Design review of a nanobody against a Sphingomonas SOS response associated peptidase

The target was the SOS response associated peptidase (SRAP) of Sphingomonas baiyangensis, possibly a single domain of the full protein. Its site consisted mostly of loops, with a few strand residues between them.

Target sequence: MIEAAWGMHLGEDGAKPFKFLRSEGKQFRTHRCLVPASEFQVKNGDRRFRVTLEDGNFFYLAGVWQPPIDGRPTSFAVITIEANPDVFFYQERQGAVLLRRQNMAWLDLSVPQDELLVALPPRSFAIEEIPPRQPELRQAELAF

Starting nanobody (VHH): EVQLVESGGGLVQAGGSLRLSCVASGITIEYNPMAWYRQPPGNERDWVATIAWDETVYADSVKGRFTVSRDNAKNTLYLQMNSLEPEDTATYYCWDLFKQIWGQGTLVTVSS

Predicted structure:
Amino acid sequence: MIEAAWGMHLGEDGAKPFKFLRSEGKQFRTHRCLVPASEFQVKNGDRRFRVTLEDGNFFYLAGVWQPPIDGRPTSFAVITIEANPDVFFYQERQGAVLLRRQNMAWLDLSVPQDELLVALPPRSFAIEEIPPRQPELRQAELAF
Amino acid sequence: EVQLVESGGGLVQAGGSLRLSCVASGITIEYNPMAWYRQPPGNERDWVATIAWDETVYADSVKGRFTVSRDNAKNTLYLQMNSLEPEDTATYYCWDLFKQIWGQGTLVTVSS
Repeated sequence: MIEAAWGMHLGEDGAKPFKFLRSEGKQFRTHRCLVPASEFQVKNGDRRFRVTLEDGNFFYLAGVWQPPIDGRPTSFAVITIEANPDVFFYQERQGAVLLRRQNMAWLDLSVPQDELLVALPPRSFAIEEIPPRQPELRQAELAF
Repeated sequence: EVQLVESGGGLVQAGGSLRLSCVASGITIEYNPMAWYRQPPGNERDWVATIAWDETVYADSVKGRFTVSRDNAKNTLYLQMNSLEPEDTATYYCWDLFKQIWGQGTLVTVSS
């Protein structure tokens, strides 16, 4: 496990770092990473929702990383896909979830990415509304 | 061995156009974020443009005038520079963000 900053800088000062990369039309042949997670959050209007695996287990988000540059640490972006049907009701995009058994296939490229960067089937997630609060009160558990 | 070789620089009048090329070997540029930087005489290196997969990002000073692209079959990165100004005079370098490798550079001189 490597400590890294969430957000890849593709440009100079003033350009926002890219925290997300859409999977569609892209090939990720090197610098793949796994981002451990217990949950992710989605937003629908002013309402926020916590998404976890139905069985409560940890999972991983598929990512890509880059080496340190110009005094910035190793950084990464999360690969996104069209959301699972249950999540899609709230938010059209989600991070690409990888289950623990898929970790080595993602990292070693032994399985085509099109088979890994796919939404989990319906009813794979538990979705729970978060009461109206400031996001900083529930700091992200993920150091994307 | 990974190598990046720029070409296409030269002398051009203000308002003119040039197309720079960066031929890569030892890597497949389709899979790596690639960038153009430039170093004006006596100054520090400035970022110009980045292409990463199908995303492109440009420095404000070149937006609308420069276009970064690549030809995956030729493993070549391009920078199309239009409406050149004397301030664009610099040595232009290509850069592989993943491998952290510079090319040798190609000089562009824009005269009034």

All structures and outcomes here were computed, and none was checked by experiment. Residues are numbered sequentially along each chain, without an antibody numbering scheme.

At the start, the binder's CDR1 lay against target Q27 and R29, and framework W47 against target G11 and E12. CDR2 reached target L10, L21 and K26 through F28, with binder W53 providing much of that contact, while CDR3 met target H31, Q66, P67 and I69. Each mutant was compared with its parent, the best design up to that point.

K99Y changed a CDR3 lysine that had no lasting contact with the target. The mutant's predicted affinity stayed about level with the parent's. The tyrosine lay against target T30 and H31, but the added contact brought no clear benefit, and the mutation was not kept.

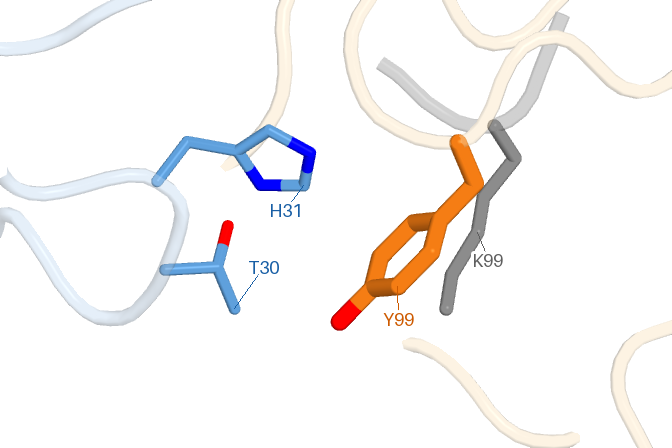
K99Y near target T30 and H31, with the old side chain in gray, the new one in orange and target residues in blue. In every panel, a dashed line is a polar contact in that particular model; the text counts only contacts that most of the models share.

T50F replaced a CDR2 threonine that rested on target L10 and hydrogen-bonded to its backbone. Predicted affinity was greatly diminished, and the mutant could not be placed on the target with confidence. Phenylalanine has no hydroxyl to make that bond, and its ring may have been too bulky so close to the target's main chain.

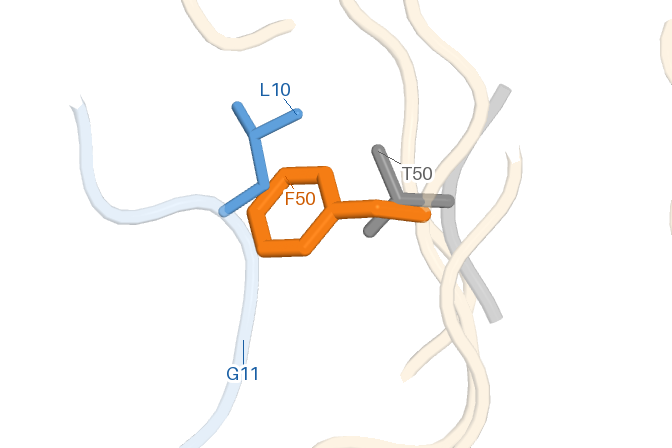
T50F beside target L10 and G11.

F98S altered the CDR3 phenylalanine that sat against target H31 and Q66. With this mutation, the modelled association deteriorated sharply, and no reliable arrangement of the complex emerged. A small polar serine presumably left bare the surface that the ring had covered.

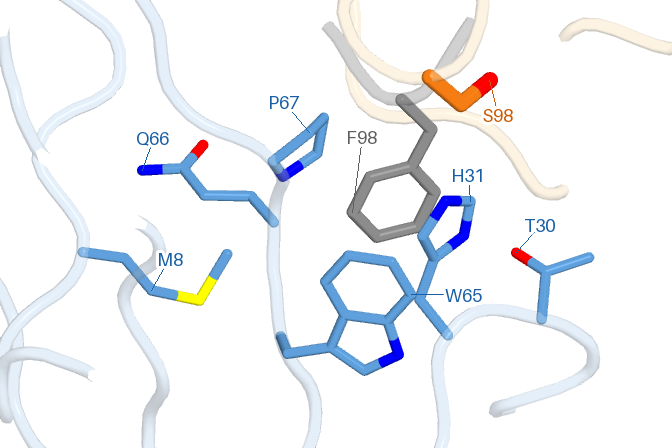
F98S among target M8, T30, H31, W65, Q66 and P67.

F98M exchanged the same ring, on target H31 and Q66, for a flexible hydrophobic chain. The mutant's computed affinity sank far below the parent's, again without a trustworthy binding mode. Hydrophobicity alone seemed insufficient, which suggested that the flat, rigid shape of phenylalanine mattered.

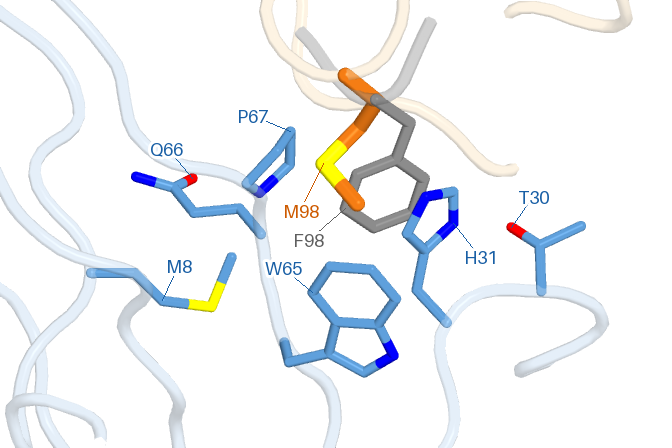
F98M with target H31, Q66 and their neighbours.

A52H/D54E changed two CDR2 residues: A52 touched target L10, and D54 formed a salt bridge with target K26. Predicted affinity fell steeply, and the binder's position became uncertain. Histidine may have crowded L10, or the longer glutamate may have misplaced the charge facing K26, but this mutant could not separate the two effects.

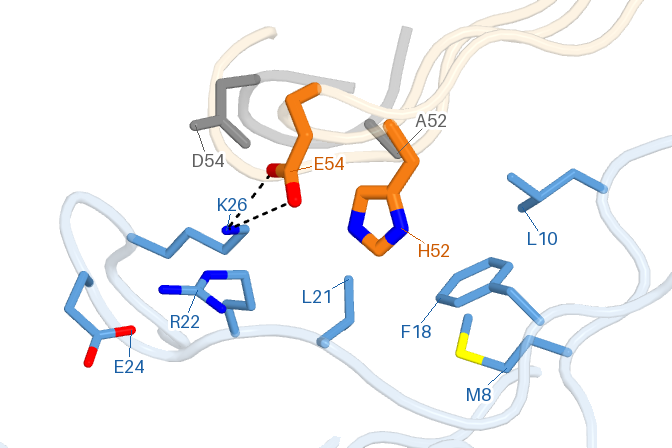
A52H/D54E near target L10, F18, L21 and K26.

Q100F replaced a CDR3 glutamine that leaned on target P67. With it, the modelled association weakened severely and yielded no dependable complex. Aromatic rings often stack well on proline, but here a rigid ring may not have fitted where the slimmer, polar glutamine did.

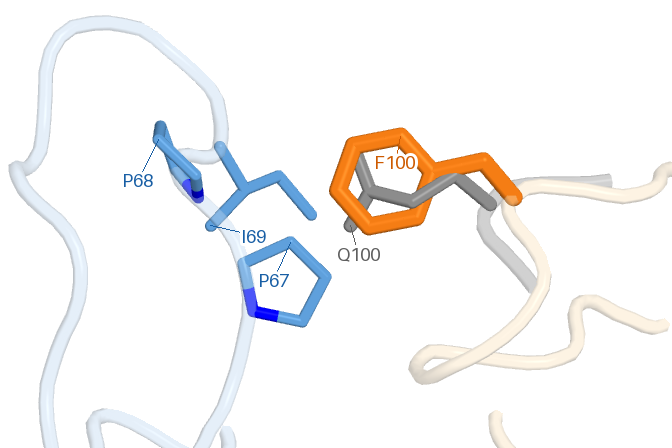
Q100F next to target P67, P68 and I69.

E55Y changed a CDR2 glutamate that only grazed target F18. The mutant's computed affinity remained close to the parent's. The tyrosine did settle against F18, a reasonable pairing of aromatic rings, and the contacts did not explain why this gained nothing. The starting design remained the parent.

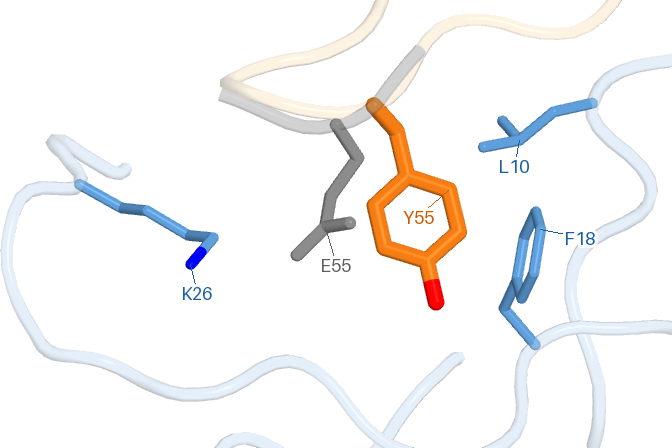
E55Y with target L10, F18 and K26.

Y31D/L97Y combined mutations in CDR1 and CDR3. Binder Y31 had rested on target Q27 and R29, while L97 made only glancing contact with target L10, Q66 and P67. Predicted affinity improved, and this mutant became the parent.

D31 stayed against Q27 and formed a salt bridge with R29, as did the neighbouring binder E30. Y97 lay on target L10 and hydrogen-bonded to its backbone. Binder P33 also came onto L10, while A52 eased away from it. Both mutations made chemical sense, one pairing an acid with arginine and the other offering a ring and a hydroxyl to a leucine and its main chain. Because they arrived together, neither could be given the credit alone.

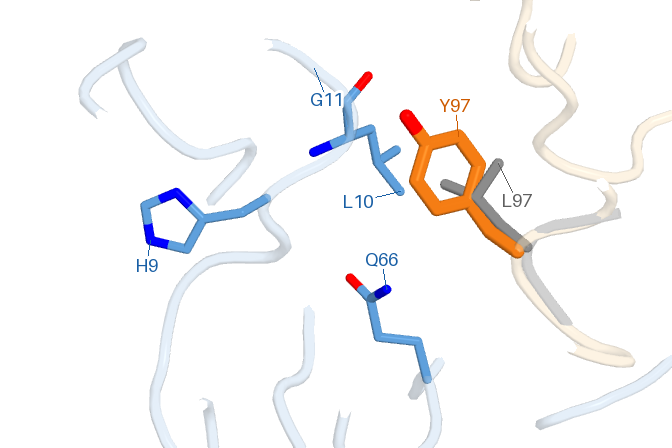
The L97Y mutation of Y31D/L97Y, with target H9, L10, G11 and Q66.

A52N changed the CDR2 alanine, which now only brushed target L10. With asparagine there, the modelled association deteriorated badly, and no convincing placement was found. Both mutants with a larger, more polar residue at 52 had thus fared poorly, suggesting that the position had little room or little tolerance for polarity, however light its contact looked.

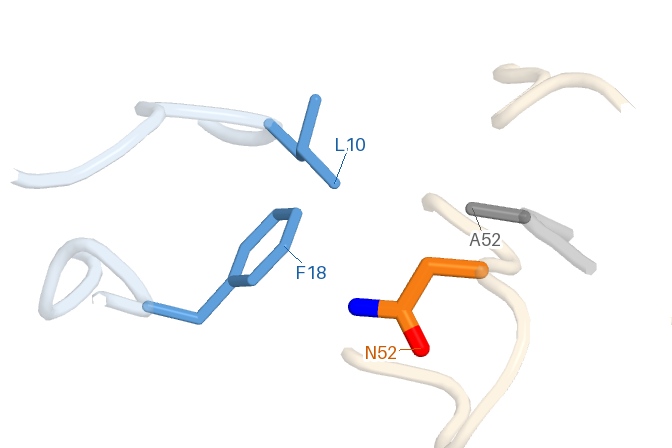
A52N near target L10 and F18.

Q100F was then made in the Y31D/L97Y parent, where the glutamine both touched target P67 and hydrogen-bonded to the backbone of P68. The mutant's predicted affinity dropped far below the parent's, with no credible complex. Phenylalanine could not supply a side-chain hydrogen bond, but it had also been rejected in the starting design, where that bond was not seen. Poor fit was therefore the likelier common cause.

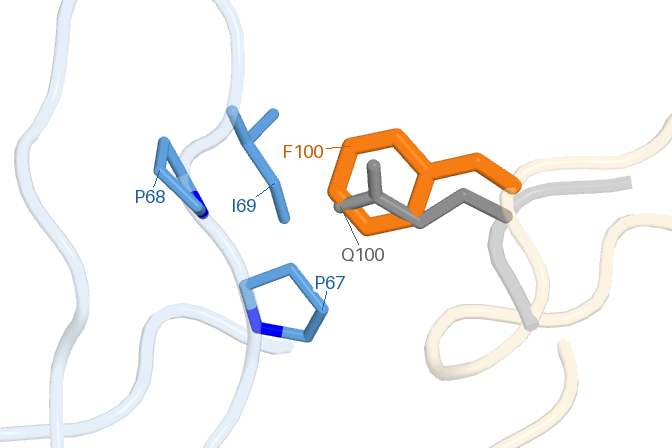
Q100F in the Y31D/L97Y parent, beside target P67, P68 and I69.

F98G removed the CDR3 side chain that covered target H31 and Q66. Computed affinity was heavily reduced, and the binder found no well-defined position. As with serine and methionine, loss of the ring was the probable cause, and glycine may also have loosened the loop.

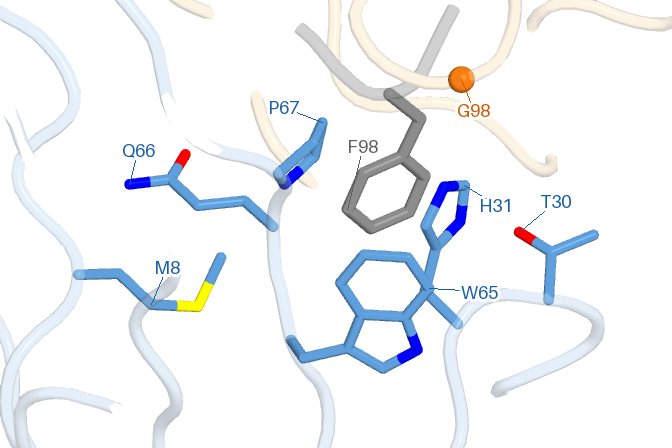
F98G facing target H31, W65, Q66 and nearby residues.

K99Y was made in the Y31D/L97Y parent, whose lysine likewise had no stable target contact. With it, the modelled association improved, and the mutation was carried forward. Y99 lay on target H31, binder F98 reached target W65, and binder Q100 gained contact with I69 while losing its hydrogen bond to the P68 backbone.

The same mutation had been neutral in the starting design, where it also touched H31, so that contact alone did not account for the gain. The tyrosine may have helped CDR3 seat differently once Y31D/L97Y was present.

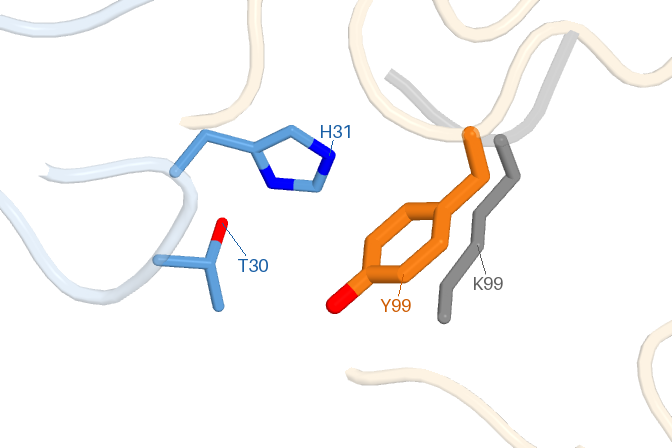
K99Y in the Y31D/L97Y parent, with target T30 and H31.

V57L lengthened a CDR2 valine that made no consistent contact with the target. The mutant's predicted affinity rose above the parent's, and it became the new parent. Leucine reached target F18, probably because its extra carbon let it cover hydrophobic surface beyond valine's range. The gain came despite the loss of a hydrogen bond from binder Y97 to the backbone of target G11. Tyrosine at 55 had touched F18 in the starting design without benefit, so the direction of approach or the background may have mattered.

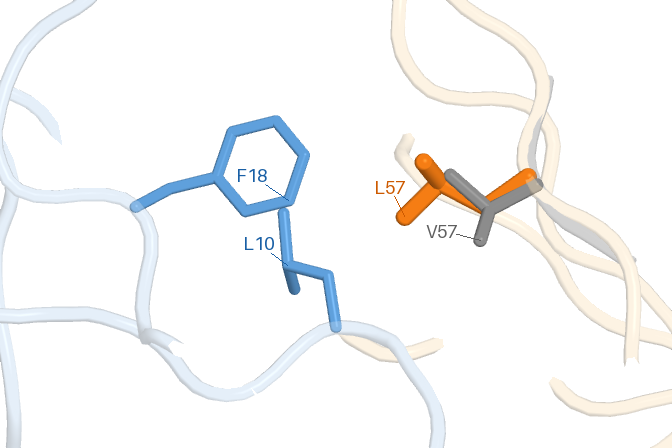
V57L with target L10 and F18.

F98N replaced the phenylalanine, which in this parent lay on target H31 and W65 and made a hydrogen bond to H31 through its own backbone. Predicted affinity was greatly diminished. This time a complex could be modelled: N98 kept the backbone bond and the contact with H31, and added a hydrogen bond to target T30, but no longer touched W65.

The surroundings shifted too. Binder Y99 left H31, and Q100 left I69 and moved its hydrogen bond from the backbone of P67 to that of P68. New contacts of binder W53 with target V64 and binder Y97 with I69 did not compensate. In keeping with the other substitutions at 98, the ring appeared to hold CDR3 in place in a way that polar bonding could not.

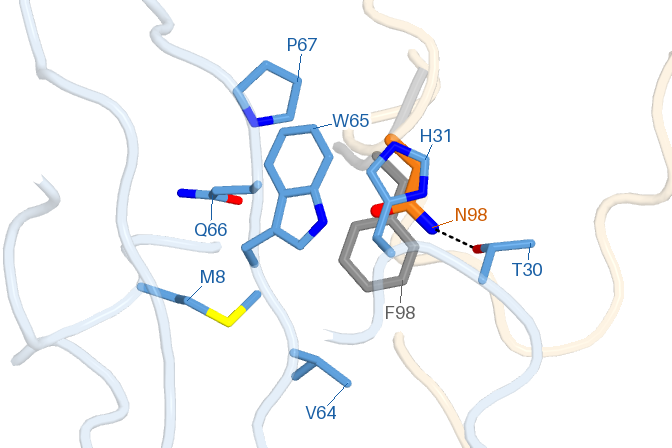
F98N among target T30, H31, V64, W65 and Q66.

Y97W enlarged the CDR3 tyrosine that rested on target L10 and hydrogen-bonded to its backbone. With tryptophan, the modelled association deteriorated. W97 still covered L10 but lost the hydrogen bond, while binder F98 left target W65 and touched M8 and T30. The tyrosine hydroxyl probably contributed something that a larger ring could not replace.

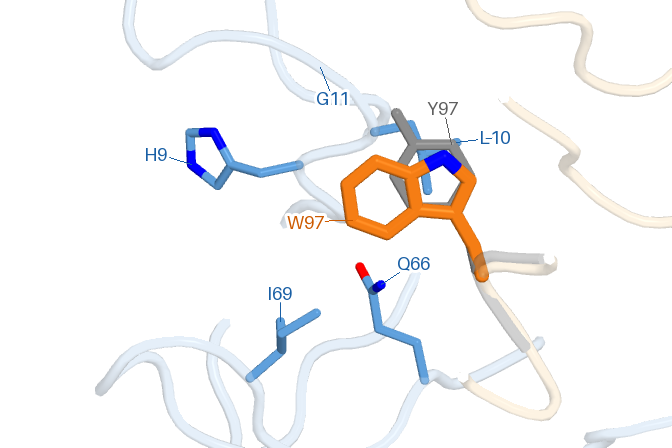
Y97W beside target H9, L10, G11, Q66 and I69.

Y97V put a small branched residue in place of the same tyrosine, with its ring on target L10 and its bond to that backbone. The mutant's computed affinity fell below the parent's. V97 touched target Q66 and no longer reached L10. Binder F98 again left W65 and touched T30, and binder D31 lay closer against R29. Both substitutions at 97 lost the hydrogen bond and shifted F98, suggesting that tyrosine both gripped L10 and positioned its neighbour.

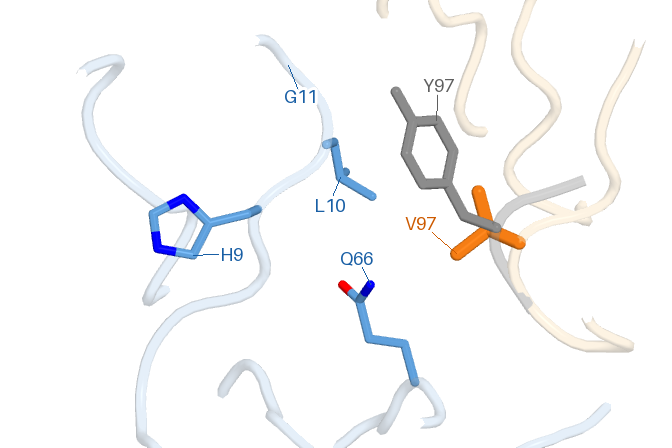
Y97V with target H9, L10, G11 and Q66.

The best design overall was Y31D/V57L/L97Y/K99Y. It was predicted to bind far better than the starting nanobody, although confidence in its modelled interface was only moderate.

Final sequence: EVQLVESGGGLVQAGGSLRLSCVASGITIEDNPMAWYRQPPGNERDWVATIAWDETLYADSVKGRFTVSRDNAKNTLYLQMNSLEPEDTATYYCWDYFYQIWGQGTLVTVSS

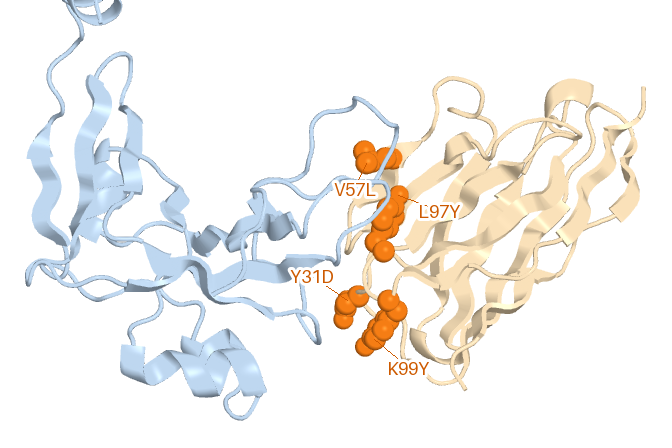
The whole final complex, with the target in pale blue, the binder in pale orange and the side chains that differ from the start as orange spheres.

For this target, the predictions favored phenylalanine at binder position 98, against target H31 and W65, with tyrosines on either side: Y97 on L10 and its backbone, and Y99 on H31, where it helped only after Y31D/L97Y. They favored a small hydroxyl-bearing residue at 50 for the L10 backbone, alanine at 52, leucine at 57 to reach F18, and glutamine at 100 along P67 and I69.

The best model also paired acidic binder residues with target bases, E30 and D31 with R29 and D54 with K26, though none was tested alone. Binder W47 on G11 and E12, W53 on L21 and K26 through F28, W95 on I69 and P33 on L10 completed the interface and were never varied. The predictions argued most strongly against non-aromatic residues at 98, phenylalanine at 50 or 100 and larger polar residues at 52, and less strongly against giving up the tyrosine at 97.